# Minibinder variants against ElaA

The target was the ElaA protein from Actinomycetota, possibly a single domain of it.

Target sequence: MPTLPPEYTVHAARGLDQLPVRTFHDIAKLRQEVFVVEQDCVYLDLDGRDLEPTTEQFWVAFSPGDGSTQSSSTPGKRARSGSDVAATLRVLDESATEPGLRAIGRVVTSPEHRGKSLAAALVEAVIAAHGDVPLYLEAQSHLTGWYARFGFEVAGDEFIEDGIPHTPMRRN

Starting binder: SFQEALMKFMADPKNSYTKEELIEIFLEDYDKSGGSKEFVREQLKFARKVYAGSQDEEESAFDTLDDIIDLIESKLQ

Predicted complex (target, then binder):
């Protein structure tokens, strides 16, 4: 497995009470910055499902290397965000639909941290935690080849959401 | 079309289109629209969604997409 640079660490928590309030704020902020602000889509990102006791948050924390005072990322973005969350995804328990089923969603990487395999590390962490149950997601269709590298296969017909083609995918 | 080309680019950056080819396709569609600001806004929204949804692509692919978005934004002025 590829190893992240030392300034990045992978974390997970099940249930909002196991997650520091500041960390969830930063996760939700990142999701809104990407989905609502960057993508120019108006929808309710906070859909109530983050409150389910079985919902898991996976995130990559960014800690500047051995010299945080020496350099920052982009000055305006680092100072403005104050956020240590560089990437995140959410895992929903869908056992009511199919025994053991888990759904991956809300996969985002901060623009400041893209291209560093952070999303790959998060998907691998989900597989490590849930490799014995079916995993489901709905990928933007240009990413089906990317998700296939983790063992996901096309699981349904393509559909349009917010003007972008999406493809259901499943890993068993 | 520009949207189709962009999707193919992001799916396989090194075996689909160069930056220059993407620019040409956008400008052709822009000309066909008559220089429409609505067309430009639609392409900008699409490109930003693709950018934000893309995962661990090569840094050069993101650099190309940044340049494309800058070009599209320039047509709103």
């Amino acid at each position: 497995m590829p190893t992240l640079p030392p300034e990045y660490t992978v974390h997970a928590a099940r249930g909002l009470d196991q997650l520091p309030v500041r960390t969830f704020h930063d996760i939700a902020k990142l999701r809104q910055e990407v989905f609502v602000v960057e993508q120019d889509c108006v929808y309710l990102d906070l859909d109530g499902r983050d409150l389910e006791p079985t919902t898991e948050q996976f995130w990559v924390a960014f800690s500047p290397g051995d010299g945080s005072t020496q350099s920052s990322s982009t000055p305006g973005k680092r100072a403005r965000s104050g956020s240590d969350v560089a990437a995140t995804l959410r895992v929903l328990d869908e056992s009511a639909t199919e025994p053991g089923l888990r759904a991956i969603g809300r996969v985002v990487t901060s623009p400041e941290h893209r291209g560093k395999s952070l999303a790959a590390a998060l998907v691998e962490a989900v597989i490590a935690a849930h490799g014995d149950v079916p995993l489901y997601l709905e990928a933007q269709s240009h990413l089906t080849g990317w998700y296939a590298r983790f063992g996901f296969e096309v699981a349904g017909d393509e559909f349009i959401e917010d003007g972008i083609p999406h493809t259901p995918m499943r890993r068993n | 079309s520009f949207q189709e080309a962009l999707m193919k680019f992001m799916a396989d950056p090194k075996n689909s289109y160069t930056k220059e080819e993407l620019i040409e396709i956008f400008l052709e569609d822009y000309d066909k629209s008559g220089g429409s600001k609505e067309f430009v806004r639609e392409q900008l929204k699409f490109a930003r969604k693709v950018y934000a949804g893309s995962q661990d692509e090569e840094e050069s692919a993101f650099d190309t997409l940044d340049d494309i978005i800058d070009l599209i934004e320039s047509k709103l002025q």

All structures and binding outcomes here were computed, not measured.

## 1. Phe62Leu

The first variant had leucine in place of Phe62, a helix 4 residue that grazed target Arg114 and Gly115. Predicted binding improved, and this became the parent. Leu62 packed against Arg114, while binder Val50 gained target His142 and binder Gln55 gained target Thr109 and Arg114. The smaller side chain may have allowed closer seating.

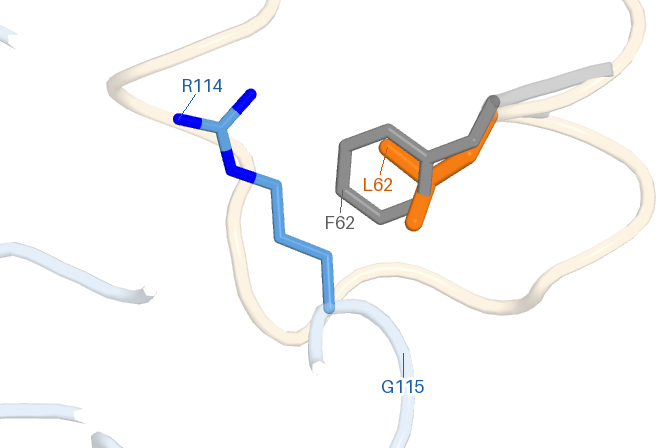
Phe62Leu near target Arg114 and Gly115, with the old side chain gray, the new orange and target residues blue. Here and below, any dashes link polar atoms that lie close in one sampled model; the text follows the consensus of the predictions, so the two can differ.

## 2. Asp31Glu, Tyr51Arg, Glu57Gln, Leu62Met

Glutamate went in place of Asp31, arginine of Tyr51, glutamine of Glu57 and methionine of Leu62. Asp31 had no stable contact; the others lay near target Glu38, Arg114 or Gly115. Predicted binding was reduced. Arg51 brought positive charge close to Arg114, suggesting repulsion, and binder Gln55 lost several contacts.

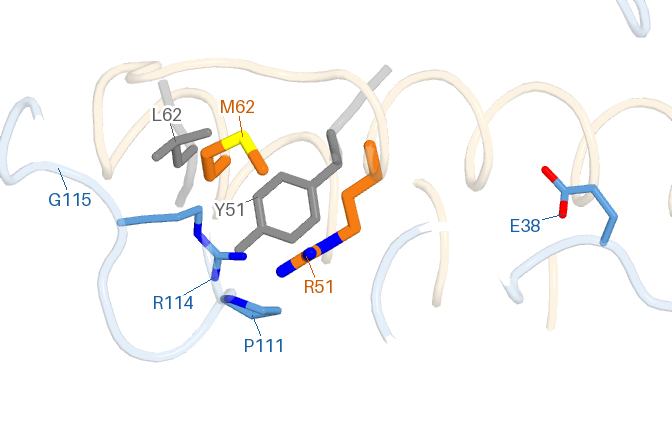
Tyr51Arg and Leu62Met near target Glu38 and Arg114.

## 3. Lys49Arg, Gly53Asn, Asp56Tyr

This variant had arginine in place of Lys49, asparagine of Gly53 and tyrosine of Asp56. Lys49 had hydrogen-bonded to the target backbone at Asp162, and Asp56 at Leu118, Ala119 and Ala120; Gly53 skimmed target Gln140. Predicted binding was greatly reduced. Arg49 kept most contacts, but Tyr56 lost its bonds and rested on target Leu143. Aspartate had probably capped the target helix, whose exposed backbone amides suit a carboxylate.

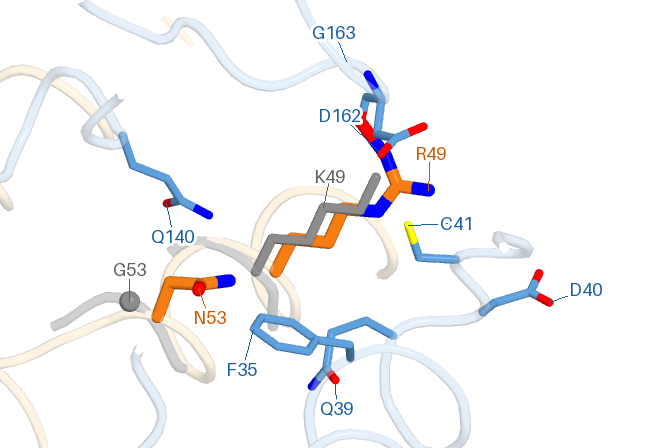
Lys49Arg and Gly53Asn near target Gln39, Gln140 and Asp162.

## 4. Met7Gln, Phe46Met, Gln55Val, Asp56Ile

Glutamine stood in place of Met7, methionine of Phe46, valine of Gln55 and isoleucine of Asp56. On the target, Met7 had touched His142 and Pro165, Phe46 had touched Ile164, and the loop pair had bonded around Thr109 and Ala119. The mutations were expected to hurt. Val55 reached target Trp146, but both loop positions lost their hydrogen bonds, a likely cost of nonpolar side chains there.

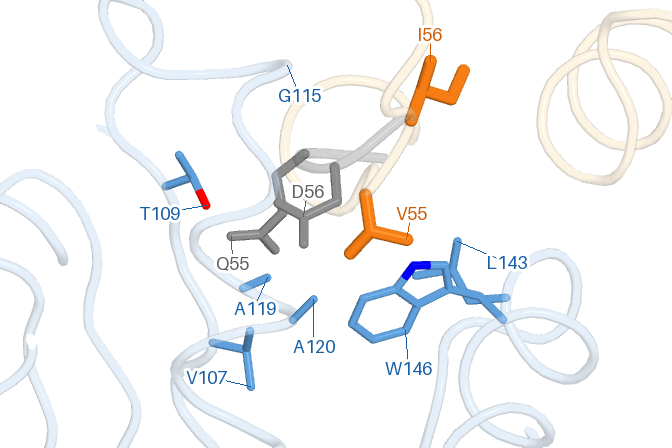
Gln55Val and Asp56Ile near target Thr109, Ala119 and Trp146.

## 5. Ala52Met, Gln55Asn, Glu59Gln

Methionine went in place of Ala52, asparagine of Gln55 and glutamine of Glu59, whose target partners included Gln39, Thr109 and Lys116, respectively. The result was reduced predicted binding. Met52 added packing, but Asn55 kept only target Thr109 and Ala119, and the salt bridge to Lys116 vanished. These losses may have outweighed the gain.

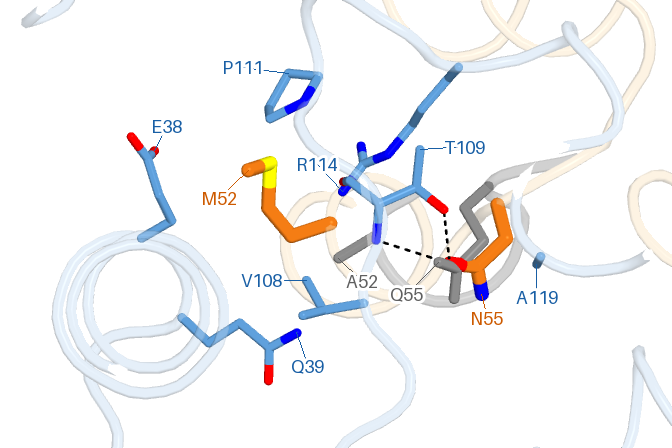
Gln55Asn and Ala52Met near target Gln39, Thr109 and Arg114.

## 6. Gln55Arg

The sole mutation was arginine in place of Gln55, which had hydrogen-bonded to target Val107, Thr109 and Gly115. Predicted binding was reduced. Arg55 exchanged those bonds for one to target Tyr147, packing by Leu143 and Trp146. Its binder neighbors Ser54 and Asp56 also lost bonds, so the long side chain probably displaced the loop.

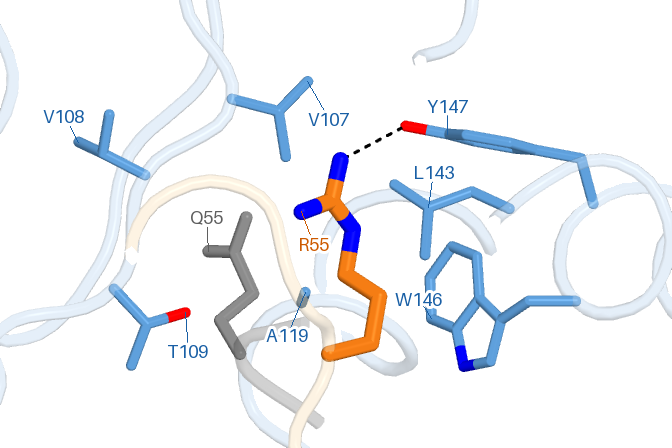
Gln55Arg near target Thr109, Trp146 and Tyr147.

## 7. Phe46Trp, Lys49Gln, Ser54Asp

Helix 3 received tryptophan in place of Phe46, glutamine of Lys49 and aspartate of Ser54. The first two had contacted target Ile164, and Ser54 had bonded to target His142. Predicted binding was sharply reduced. The binder could not be placed reliably, leaving no contacts to explain why.

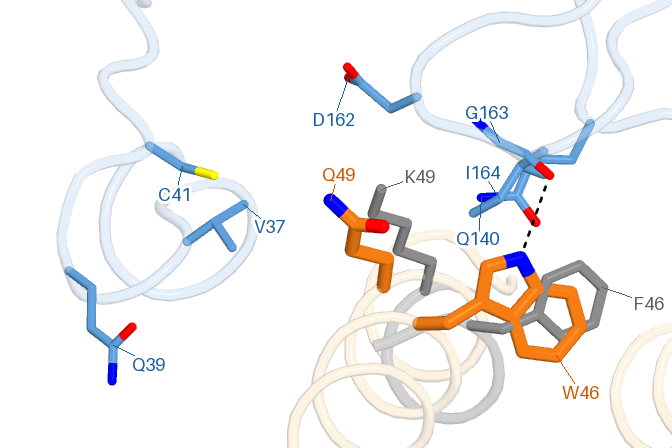
Lys49Gln and Phe46Trp with target Gln39, Asp162 and Ile164.

## 8. Val50Ile, Tyr51Ile, Ala52Arg

Isoleucine went in place of both Val50 and Tyr51, and arginine in place of Ala52; these had lain by target His142, Arg114 and Gln39, respectively. The set was expected to hurt. Both isoleucines added contacts and Arg52 reached target Val34 and Phe35, but binder Ser54 lost its His142 bond. Bulk at position 52 may have shifted the helix.

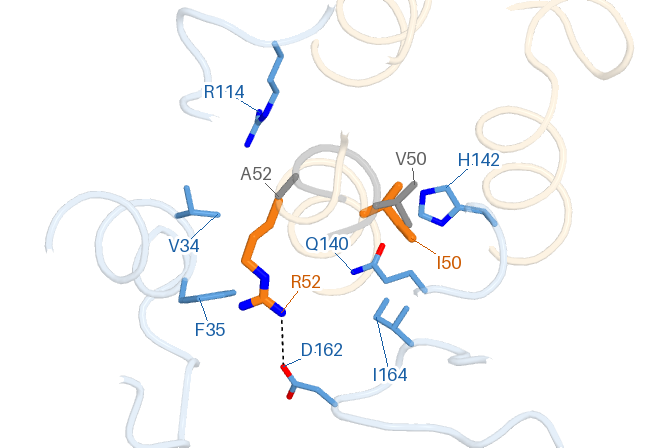
Ala52Arg and Val50Ile near target Val34, Phe35 and His142.

## 9. Ala11Gln, Val50Leu, Glu59Asp

This variant carried glutamine in place of Ala11 and leucine of Val50, both against target His142, plus aspartate in place of Glu59, the partner of target Lys116. Predicted binding was reduced. Gln11 bonded to target Ser141 and Leu50 reached target Ile164, but the salt bridge broke, probably because aspartate was too short.

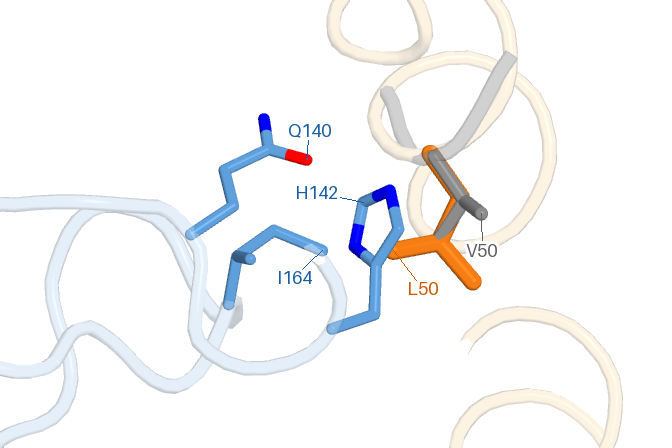
Val50Leu near target Gln140, His142 and Ile164.

## 10. Lys49His, Gln55Ser, Leu62Gln

Histidine stood in place of Lys49, serine of Gln55 and glutamine of Leu62, whose target partners included Asp162, Thr109 and Arg114, respectively. Together they were expected to hurt. Ser55 still bonded to target Thr109 and Gly115. The likelier costs were His49 losing the Asp162 bond and Gln62 slipping off Arg114.

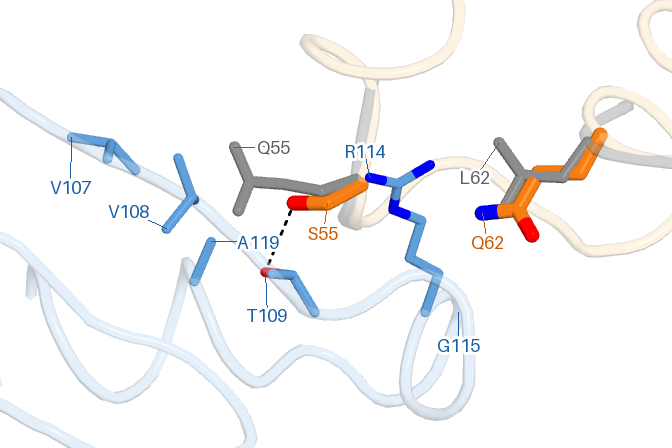
Gln55Ser and Leu62Gln near target Thr109, Arg114 and Gly115.

## 11. Tyr51Arg, Glu57Gln, Leu62Met

Arginine in place of Tyr51, glutamine of Glu57 and methionine of Leu62 returned, near target Arg114 and Gly115, with binder Asp31 retained. Predicted binding was again reduced. Arg51 once more approached Arg114, consistent with repulsion, and Met62 held no lasting contact.

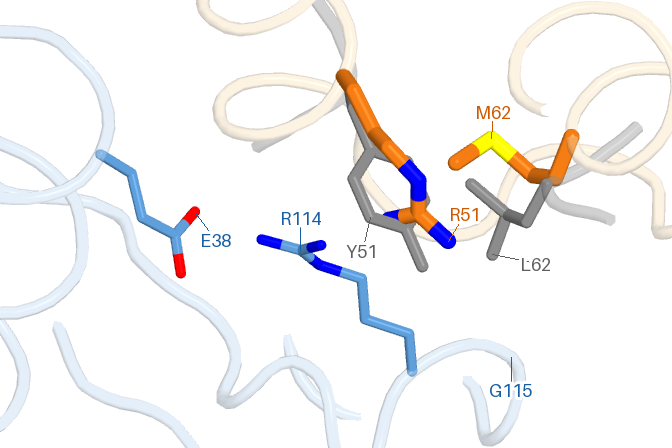
Tyr51Arg and Leu62Met beside target Glu38, Arg114 and Gly115.

## 12. Tyr51Leu, Gly53Ala, Gln55Ser, Glu57Gln

Leucine went in place of Tyr51, alanine of Gly53, serine of Gln55 and glutamine of Glu57. Only Gln55, around target Thr109, had made substantial contact. Predicted binding was greatly improved, and all four mutations passed into the new parent. Ala53 packed against target Gln140, Ser55 bonded to target Thr109 and Gly115, and Leu51 and Gln57 stayed peripheral. Alanine may have filled a gap and steadied helix 3, though no mutation was isolated.

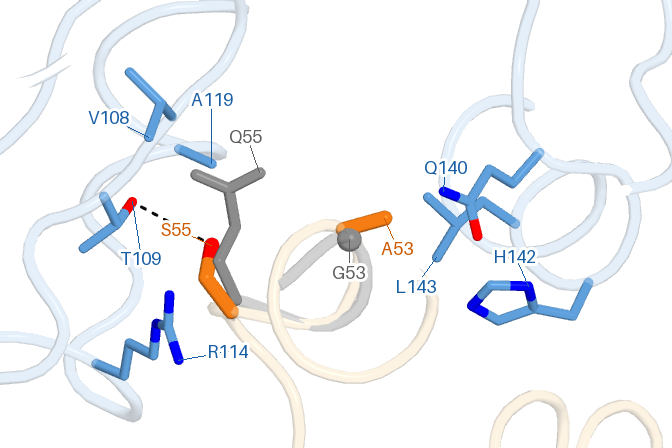
Gln55Ser and Gly53Ala near target Thr109, Arg114 and Gln140.

## 13. Lys37Arg, Lys49Leu, Ser55Gln, Leu62Tyr

Arginine stood in place of Lys37, leucine of Lys49, glutamine of Ser55 and tyrosine of Leu62. Lys37 had no stable partner; the others engaged target Asp162, Thr109 and Arg114, respectively. These mutations were expected to hurt considerably. Leu49 lacked lysine's salt bridge and hydrogen bond to Asp162, and binder Asp56 lost bonds to target Leu118 and Ala119. Both losses plausibly contributed.

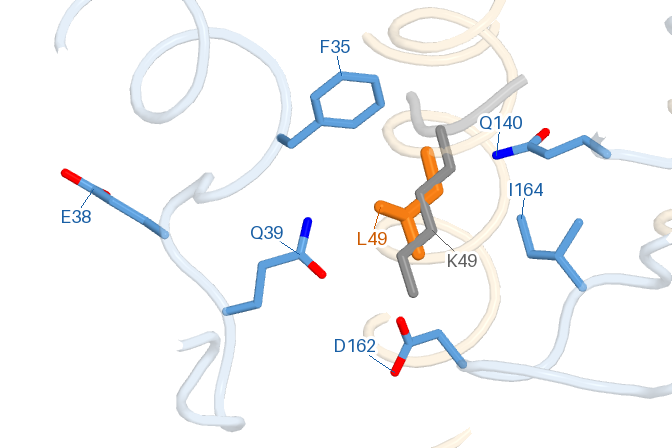
Lys49Leu near target Gln39, Asp162 and Ile164.

## 14. Met10Phe, Gln43Asp, Asp63Lys

This variant had phenylalanine in place of Met10, aspartate of Gln43 and lysine of Asp63. Met10 had brushed target His142, while the others lacked steady contacts. Predicted binding was greatly reduced. No dependable arrangement of the complex emerged, so the cause stayed unclear.

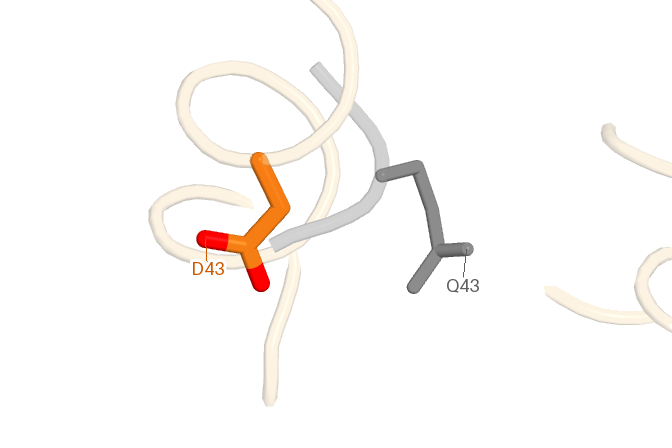
Gln43Asp, with the variant overlaid on the parent's pose and no target residue close enough to draw.

## 15. Ile23Lys, Leu65Ala, Ile68Val

Lysine went in place of Ile23 in helix 2, with alanine in place of Leu65 and valine of Ile68 in helix 4. None had consistently touched the target. Predicted binding improved, making this the parent. The new residues also stayed off the interface, although binder Lys45 regained target Asp40. The contacts did little to explain the gain.

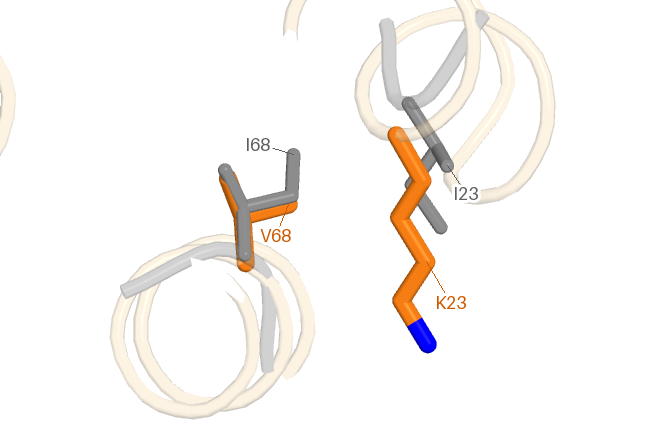
Ile23Lys and Ile68Val, with no target residue close enough to draw.

## 16. Leu62Ala

Alanine was tried in place of Leu62, which lay against target Arg114. The mutation was expected to hurt. Ala62 lost that contact, suggesting that a methyl group could not reach the arginine's hydrocarbon stem.

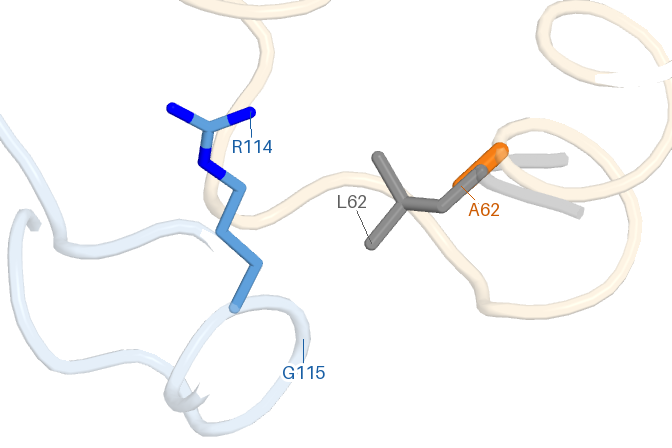
Leu62Ala near target Arg114 and Gly115.

## 17. Phe46Ile

Isoleucine went in place of Phe46, which rested on target Ile164. Predicted binding was essentially unchanged, and the parent was kept. Ile46 also packed against Ile164, so an aromatic ring seemed unnecessary.

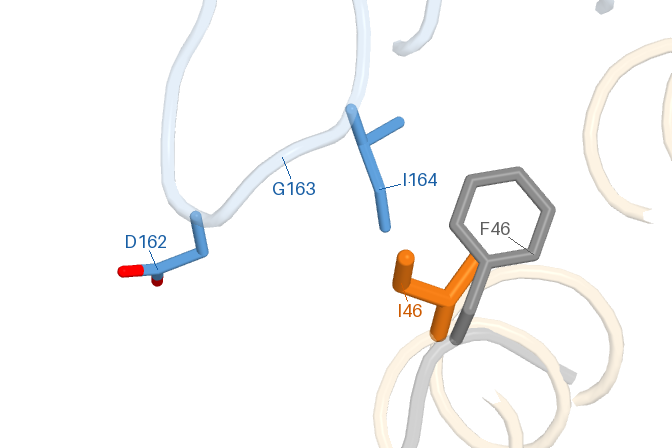
Phe46Ile near target Asp162, Gly163 and Ile164.

## 18. Phe46Tyr, Arg48Tyr, Gln57Ala, Leu62Ile

Tyrosine stood in place of both Phe46 and Arg48, alanine of Gln57 and isoleucine of Leu62. Their respective target neighbors were Ile164, Gln39, Gly115 (lightly) and Arg114. Predicted binding was much reduced. Those contacts persisted, Tyr48 added target Glu38, and binder Val50 lost target His142. Such modest shifts did not explain the large drop.

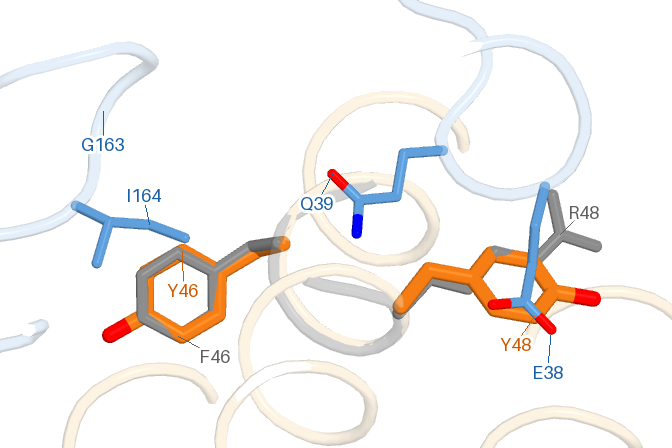
Arg48Tyr and Phe46Tyr near target Glu38, Gln39 and Ile164.

## The resulting design

Variant 15 was best overall, with a confidently modelled interface and predicted binding greatly improved over the start. It combined Leu62 from variant 1 and Leu51, Ala53, Ser55 and Gln57 from variant 12 with its own Lys23, Ala65 and Val68.

Final binder: SFQEALMKFMADPKNSYTKEELKEIFLEDYDKSGGSKEFVREQLKFARKVLAASSDQEESALDTADDVIDLIESKLQ

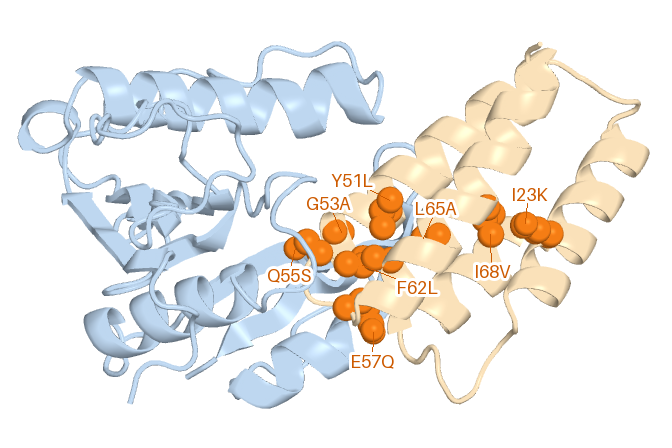
The whole final complex, with the target pale blue, the binder pale orange and side chains differing from the start as orange spheres.

## What the predictions favored

Helix 3 and the following loop carried most of the interface. The predictions favored lysine at binder position 49 for target Asp162, serine at 54 for target His142, a hydrogen-bonding residue such as serine at 55 for target Thr109, and aspartate at 56 for the target backbone from Leu118 to Ala120.

Around these they favored nonpolar packing: phenylalanine or isoleucine at 46 against target Ile164, alanine at 53 against target Gln140, and leucine at 62 against target Arg114. Binder Met7, Ala11 and Val50 surrounded target His142.

Single mutations argued against arginine at 55 and against alanine or phenylalanine at 62. Less certainly, because mutations came in groups, the predictions favored keeping Lys49, Asp56 and Glu59, and avoiding bulk at 52 or positive charge at 51 beside target Arg114.